The target was methylated-DNA--protein-cysteine methyltransferase.

Target sequence: MHWGAVRTSWGIFHTAWDEHGICRLEFPGRRPAARPTSSQLLTRLTRELEAFFQGERREFSLPLSLAGTPFQLAVWEELRKVPYGTVVSYGELASRIGRPRAARAVGGAVGANPVPILIPCHRVVRASGELGGFGPGPEWKRRLLELEGALEKGPGRLLGGRAPSAAPAEA

Starting minibinder: MTMVEYVAAFMRIDAAGDEAALDALFRQMLRDHARPLPGAKDPPKPKDGVINDTEIRRAFEALGLSDDQLNRFLRRLADFEERQ

A model of the two together, with the target as the first chain:
């Protein structure tokens, strides 16, 4: 497994990858002691993540290499389907994986996401409209949701439809 | 058995509705392919291990199976794990 710095306008992230794809993405301020390296995958991730932060990209084309329990993998696979600029509740996500009463366990799997942003765990919120937890911290979650237009800037509230079912996009 | 062979067997057994055969298949698959959690001190039991999604995805790709079939596979496997 290789490690590298992902230098962006939002800060220096760190990533791990193997021969199959991206394994981890870490927000600034948690960097392990890894020396700089170069790879096509690191270059692609850096380019796509910067474009995402600039509002120029909504989806990622990077291969992922995830390890998890069957439950975690099921949750993360459903998370990958949550569209840019939308949110779902923990309970709705639990329903989508066939476990409607498992919202707390789903929260655990969402929090264990090894590649935030690429698997959009920031798009999962409480049914009340409160943002809920986010491993990198609540300010990062708010910033991501503001970027996507899912949250008003400042002391705002969630915008648009919850638990999106928008096969016809709201555009 | 390889992951491709497990996924192929899953598709056949699941279509047949043979729940006992499916449970036996999943038990053996996790025994063969589950690994300890990253940073775990002790080797986990089969139900406590992790699997790599790349092996599963490669198997689905090799068999020409859809993302919806992958989602069903993962949900059925998670349901089996919960019952262990």
């Amino acid at each position: 497994m290789h490690w590298g710095a992902v230098r962006t306008s939002w800060g220096i992230f760190h990533t791990a990858w193997d021969e199959h794809g991206i394994c981890r993405l870490e927000f600034p301020g948690r960097r392990p002691a890894a020396r700089p390296t170069s790879s096509q995958l690191l270059t692609r991730l850096t380019r796509e993540l910067e474009a995402f932060f600039q509002g120029e990209r909504r989806e990622f084309s990077l291969p992922l290499s995830l390890a998890g329990t069957p439950f975690q993998l099921a949750v993360w696979e459903e998370l990958r389907k949550v569209p840019y600029g939308t949110v779902v509740s923990y309970g709705e996500l639990a329903s989508r994986i066939g476990r409607p009463r498992a919202a707390r366990a789903v929260g655990g799997a969402v929090g264990a996401n090894p590649v935030p942003i690429l698997i959009p765990c920031h798009r999962v919120v409480r049914a009340s409209g409160e943002l809920g937890g986010f491993g990198p911290g609540p300010e990062w979650k708010r910033r991501l949701l503001e970027l996507e237009g899912a949250l008003e800037k400042g002391p705002g509230r969630l915008l648009g439809g919850r638990a999106p079912s928008a096969a016809p996009a709201e555009a | 058995m390889t992951m491709v062979e497990y996924v192929a067997a899953f598709m056949r057994i699941d279509a047949a509705g043979d729940e006992a055969a499916l449970d036996a298949l999943f038990r053996q698959m996790l025994r063969d392919h589950a690994r300890p959690l990253p940073g775990a001190k002790d080797p986990p039991k089969p139900k406590d291990g992790v699997i790599n999604d790349t092996e599963i995805r490669r198997a689905f790709e090799a068999l020409g199976l859809s993302d919806d079939q992958l989602n069903r596979f993962l949900r059925r496997l998670a349901d089996f794990e919960e019952r262990q």

All structures and outcomes below were predicted by computation, and none was measured in an experiment.

## Round 1: L74W and E81V

Two substitutions were made in binder helix 4, where L74 lay against target L73, A74 and E77, and E81 against target P70. Predicted affinity hardly moved, and the starting design remained the current lead. W74 and V81 kept the same partners, while binder A78 lost contact with P70. Tryptophan apparently fit, though opposing effects could have cancelled.

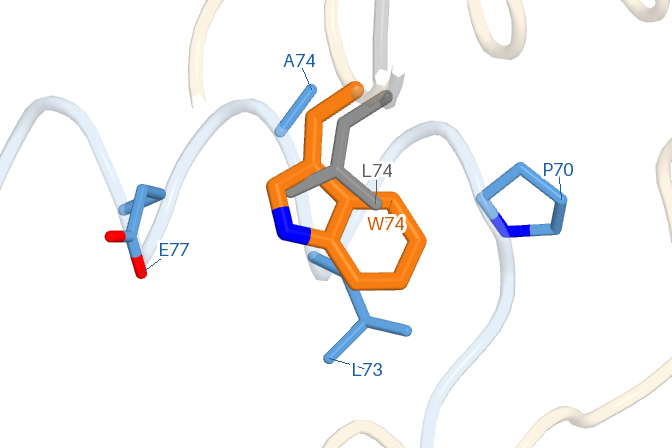
L74W, with the old side chain gray, the new one orange, and target P70, L73, A74 and E77 blue. In every panel, a dashed line is a polar contact in that particular model; some don't hold up in repeat predictions, and the text doesn't count them.

## Round 2: L74V

Binder L74, resting on target L73, A74 and E77, was shortened to valine. The variant was predicted to bind worse and was dropped. No reliable pose emerged, so inadequate reach is only a possible explanation.

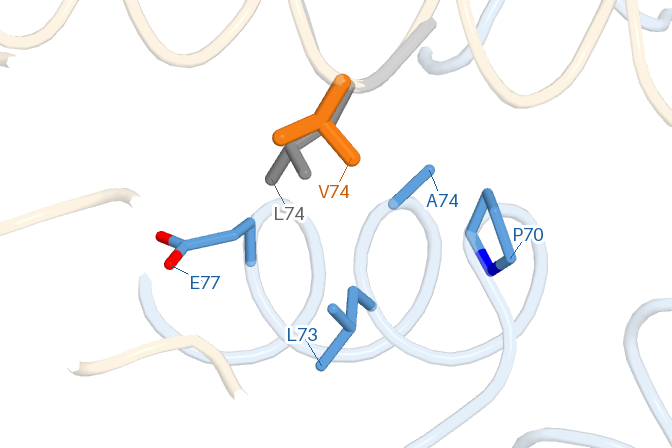
L74V beside target P70, L73, A74 and E77.

## Round 3: N52S

Serine replaced binder N52, a loop residue that grazed target S65, L66 and A67. Predicted affinity rose, and N52S was kept. S52 itself only brushed L66 and A67. Binder D53 gained a salt bridge to target R80, losing its L73 contact and a hydrogen bond to the L66 backbone, while binder N71 gained a hydrogen bond to target K81. The benefit may have come indirectly, through a shift in the loop.

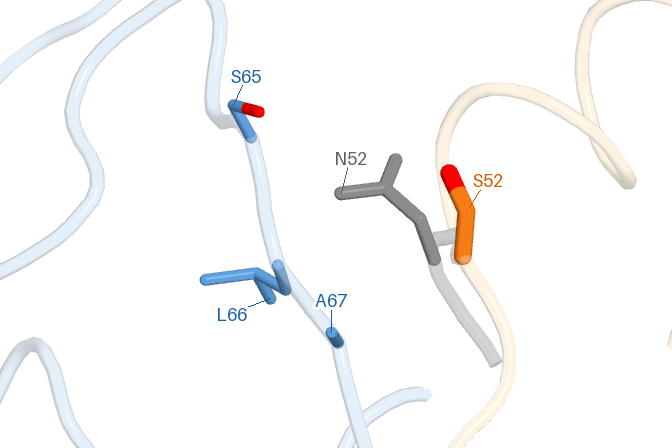
N52S near target S65, L66 and A67.

## Round 4: L74I

Binder L74, in contact with target L73, A74 and E77, became isoleucine. This was computed to be unfavorable, so leucine stayed. I74 reached L73 and A74 but not E77. The new links to target R80 and K81 disappeared, as did binder A78's contact with target F71. Isoleucine and valine both branch next to the backbone, which may suit this helical site poorly.

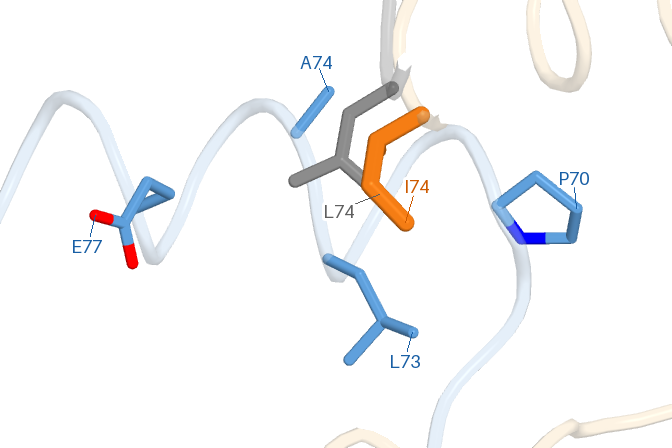
L74I with target P70, L73, A74 and E77.

## Round 5: G49Q

Glutamine replaced binder G49, a loop residue in faint contact with target T69 and P70. The variant was predicted to bind more tightly and became the current lead. Q49 merely skimmed target G68, T69 and P70. Binder E81 picked up target F71, while binder A78 loosened from P70 and F71. These contacts did not clearly explain the gain.

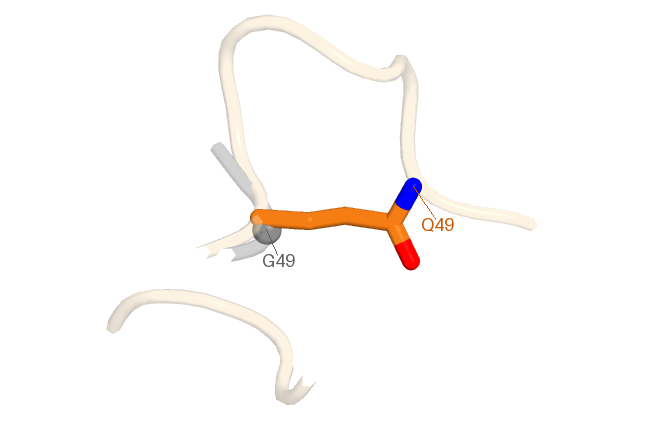
G49Q, with no target residue near enough to draw.

## Round 6: R57S

Binder R57, in helix 3, formed a salt bridge with target E77 while lying near the positive charge of target R80. With serine there, predicted affinity fell sharply, and the substitution was discarded. The model could not place the variant with confidence. Serine presumably lacked the necessary length or charge.

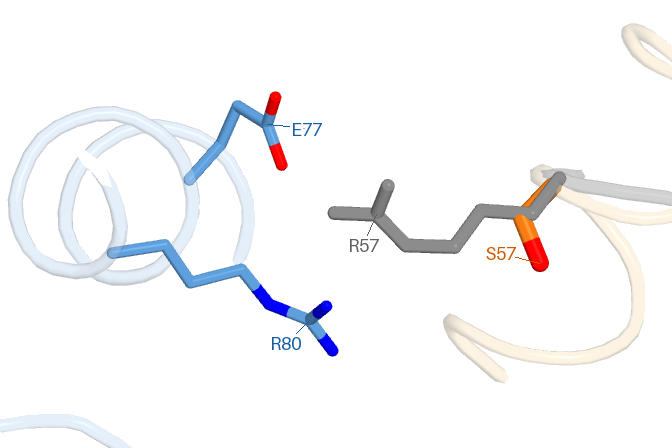
R57S laid onto the earlier design's pose, with target E77 and R80.

## Round 7: R57Y

The same binder arginine, paired with target E77, was changed to tyrosine. By the model, this variant was far less likely to bind, and R57 stayed. Again the pose was uncertain. Since a bulky ring served no better than serine, arginine's charge or flexible reach probably mattered.

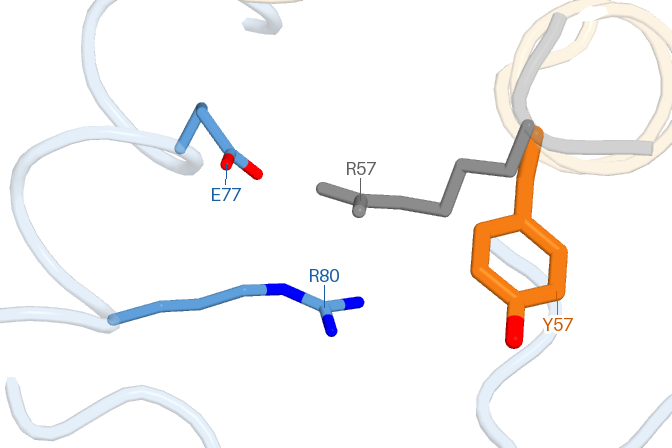
R57Y laid onto the earlier design's pose, beside target E77 and R80.

## Round 8: E81A

Alanine replaced binder E81, which touched target P70 and F71 and hydrogen-bonded to the F71 backbone. Predicted affinity rose greatly, and E81A was carried forward. A81 retained only P70, while binder E82 gained contact with F71 and lost its salt bridge to target R99. A small, uncharged, helix-favoring residue plausibly suited this nonpolar patch. Valine had shown no such benefit, but it is bulkier and was tested only alongside L74W.

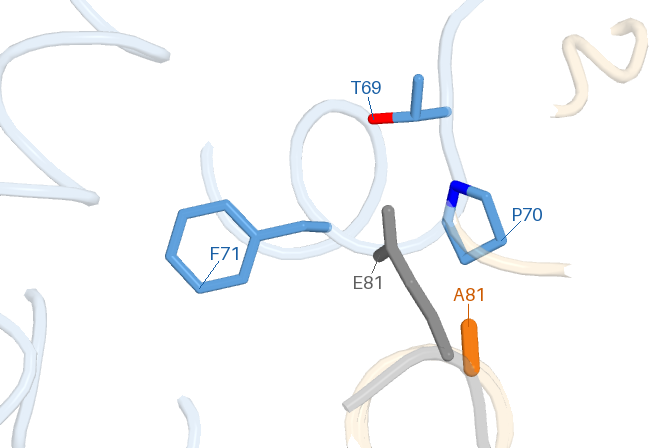
E81A next to target T69, P70 and F71.

## Round 9: L77D

Binder L77, which leaned on target P70 from helix 4, became aspartate. The variant was predicted to bind much more weakly and was set aside. D77 still met P70, but binder D53 lost its bridge to target R80, and binder E82 left target F71. Placing a charge against the nonpolar proline ring was probably costly.

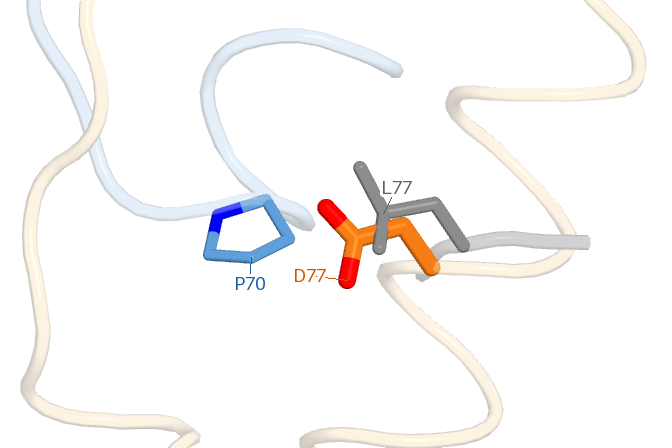
L77D beside target P70.

## Round 10: A78N

Asparagine replaced binder A78, which only lightly touched target P70, F71 and A74. Predicted affinity stayed level, and the current lead stood. N78 settled against P70 and F71 and hydrogen-bonded to the F71 backbone. Binder E82 lost F71, perhaps offsetting the gain.

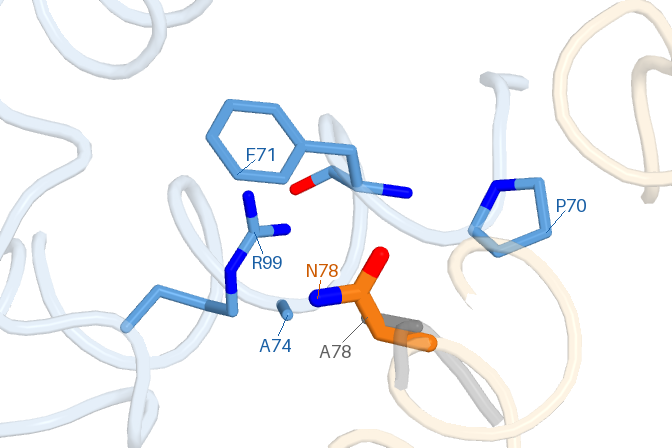
A78N among target P70, F71, A74 and R99.

## Round 11: R35K

Binder R35, a loop residue without lasting target contact, became lysine. The substitution was computed to be neutral and was not kept. K35 did not engage the target either, so this charge-preserving swap likely disturbed little.

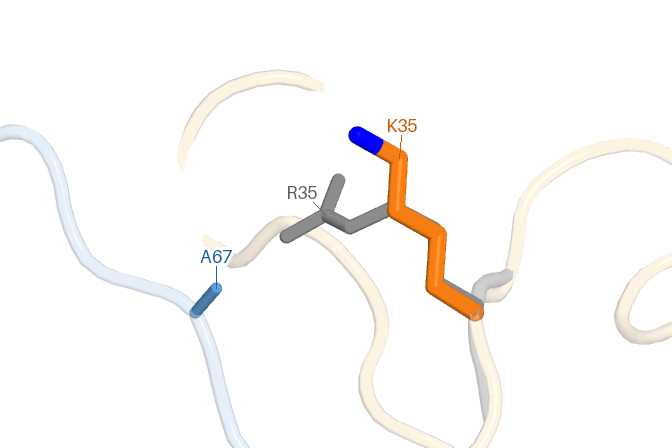
R35K with target A67.

## Round 12: A78V

Binder A78, at the fringe of target P70, F71 and A74, was enlarged to valine. The variant was predicted to bind about as well as the current lead, which was retained. V78 contacted target P70, F71 and R99, but binder E82 again lost F71, suggesting an even trade.

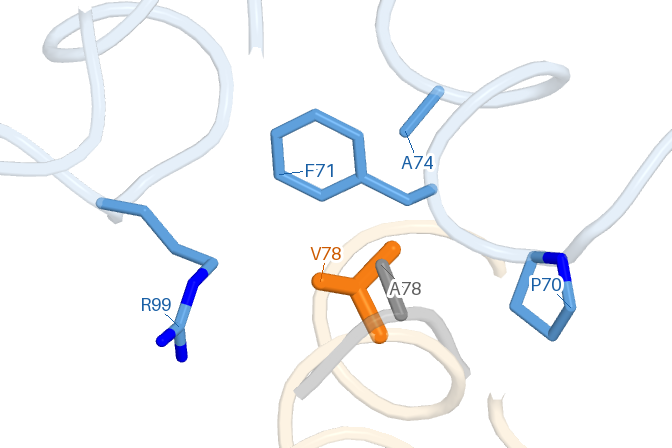
A78V facing target P70, F71, A74 and R99.

## Round 13: D53Y and N71S

Binder D53, in helix 3, had a backbone hydrogen bond with target L66, touched L66 and L73, and formed a salt bridge with R80. Binder N71 by now only grazed target E77, E78 and K81. With tyrosine and serine in their places, the design was predicted to bind better and became the current lead.

Y53 preserved the L66 and L73 interactions and hydrogen-bonded to E77 and R80, while S71 hydrogen-bonded to K81. Binder L70 met target E77, and binder D67 bridged to R80 while approaching E77's like charge. Binder R57 lost its bridge to E77, so that pairing was apparently dispensable here. Tyrosine's ring and hydroxyl may suit this mixed nonpolar and charged surface, but neither substitution could be credited alone.

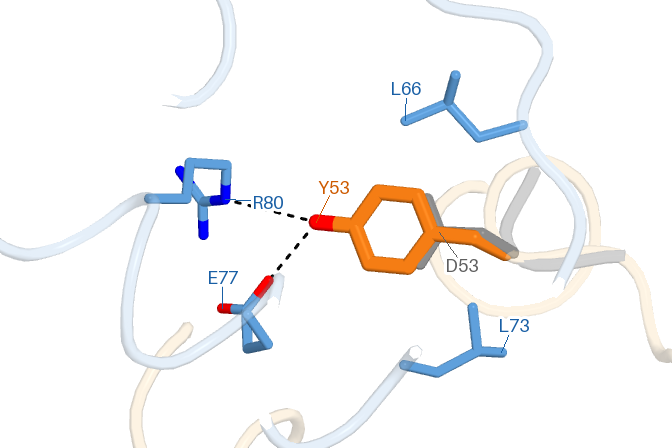
D53Y with target L66, L73, E77 and R80.

## Round 14: T54S

Serine replaced binder T54, which hydrogen-bonded to the backbone of target L64 and L66. Predicted affinity was essentially unchanged, and threonine stayed. S54 made the same bonds, suggesting that the extra methyl contributed little.

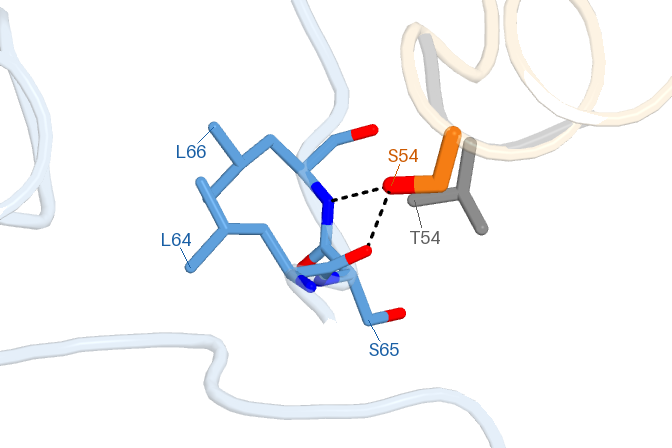
T54S alongside target L64, S65 and L66.

## Round 15: A78V

Valine was retested in the current lead, where binder A78 still skimmed target P70, F71 and A74. By the model, binding was about equally likely, so alanine remained. V78 again met P70, F71 and R99. Binder I51 gained target L73 and binder R57 regained its E77 bridge, but binder R75 lost a bridge to target E78, possibly balancing the additions.

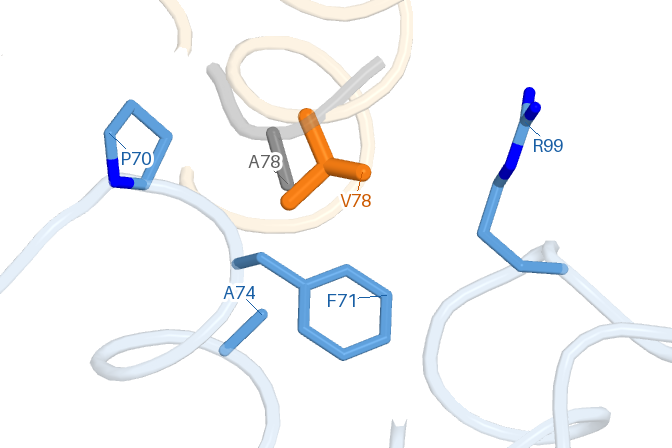
A78V near target P70, F71, A74 and R99.

## Round 16: D79E and E82R

Binder D79, which brushed target R99, became glutamate, and binder E82, which lay against R99, became arginine. The pair left predicted affinity about the same and was not adopted. E79 had no persistent contact, R82 stayed against R99 despite their like charges, and binder A78 gained target P70. Charge pairing at this end of the helix seemed unimportant, although the substitutions were not tested separately.

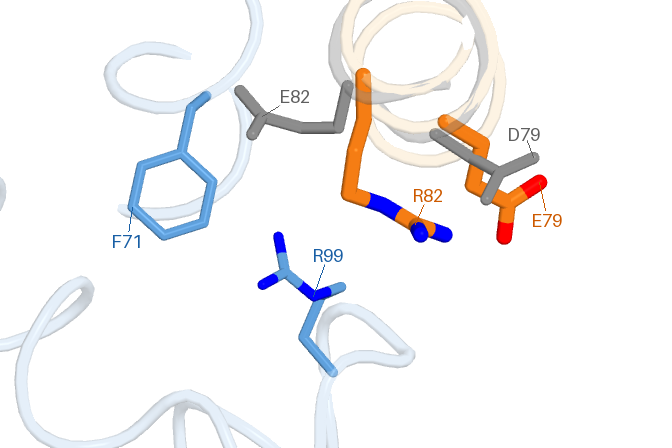
E82R and D79E with target F71 and R99.

## Final design

The best design came from round 13. It carried G49Q, N52S, D53Y, N71S and E81A, and was predicted to bind far better than the start, with a confidently modelled interface.

Final sequence: MTMVEYVAAFMRIDAAGDEAALDALFRQMLRDHARPLPGAKDPPKPKDQVISYTEIRRAFEALGLSDDQLSRFLRRLADFAERQ

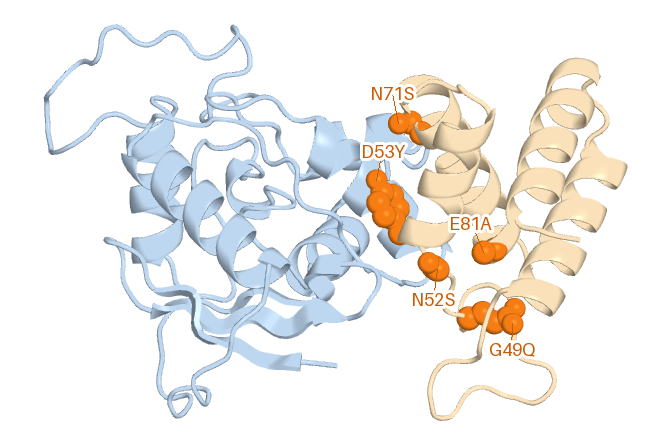
The final complex, with the target pale blue, the binder pale orange, and side chains that differ from the start as orange spheres.

The predictions favored a binder that held the target's L64–G68 loop through backbone hydrogen bonds from I51 and Y53, with a small hydroxyl residue at 54. Serine at 52 and glutamine at 49 were preferred despite little direct contact. Against target P70, L73 and A74, the model favored nonpolar residues on binder helix 4: leucines at 74 and 77, and alanine at 81. Near the charged target residues E77, R80 and K81, it favored arginine at 57 and the hydrogen-bonding combination of Y53 and S71.

Binder positions 35, 78, 79 and 82 tolerated the substitutions tried, and added contacts at 78 brought no predicted gain. The predictions argued against valine or isoleucine at 74 and, most strongly, against serine or tyrosine at 57 and acidic side chains at 77 or 81, beside target P70.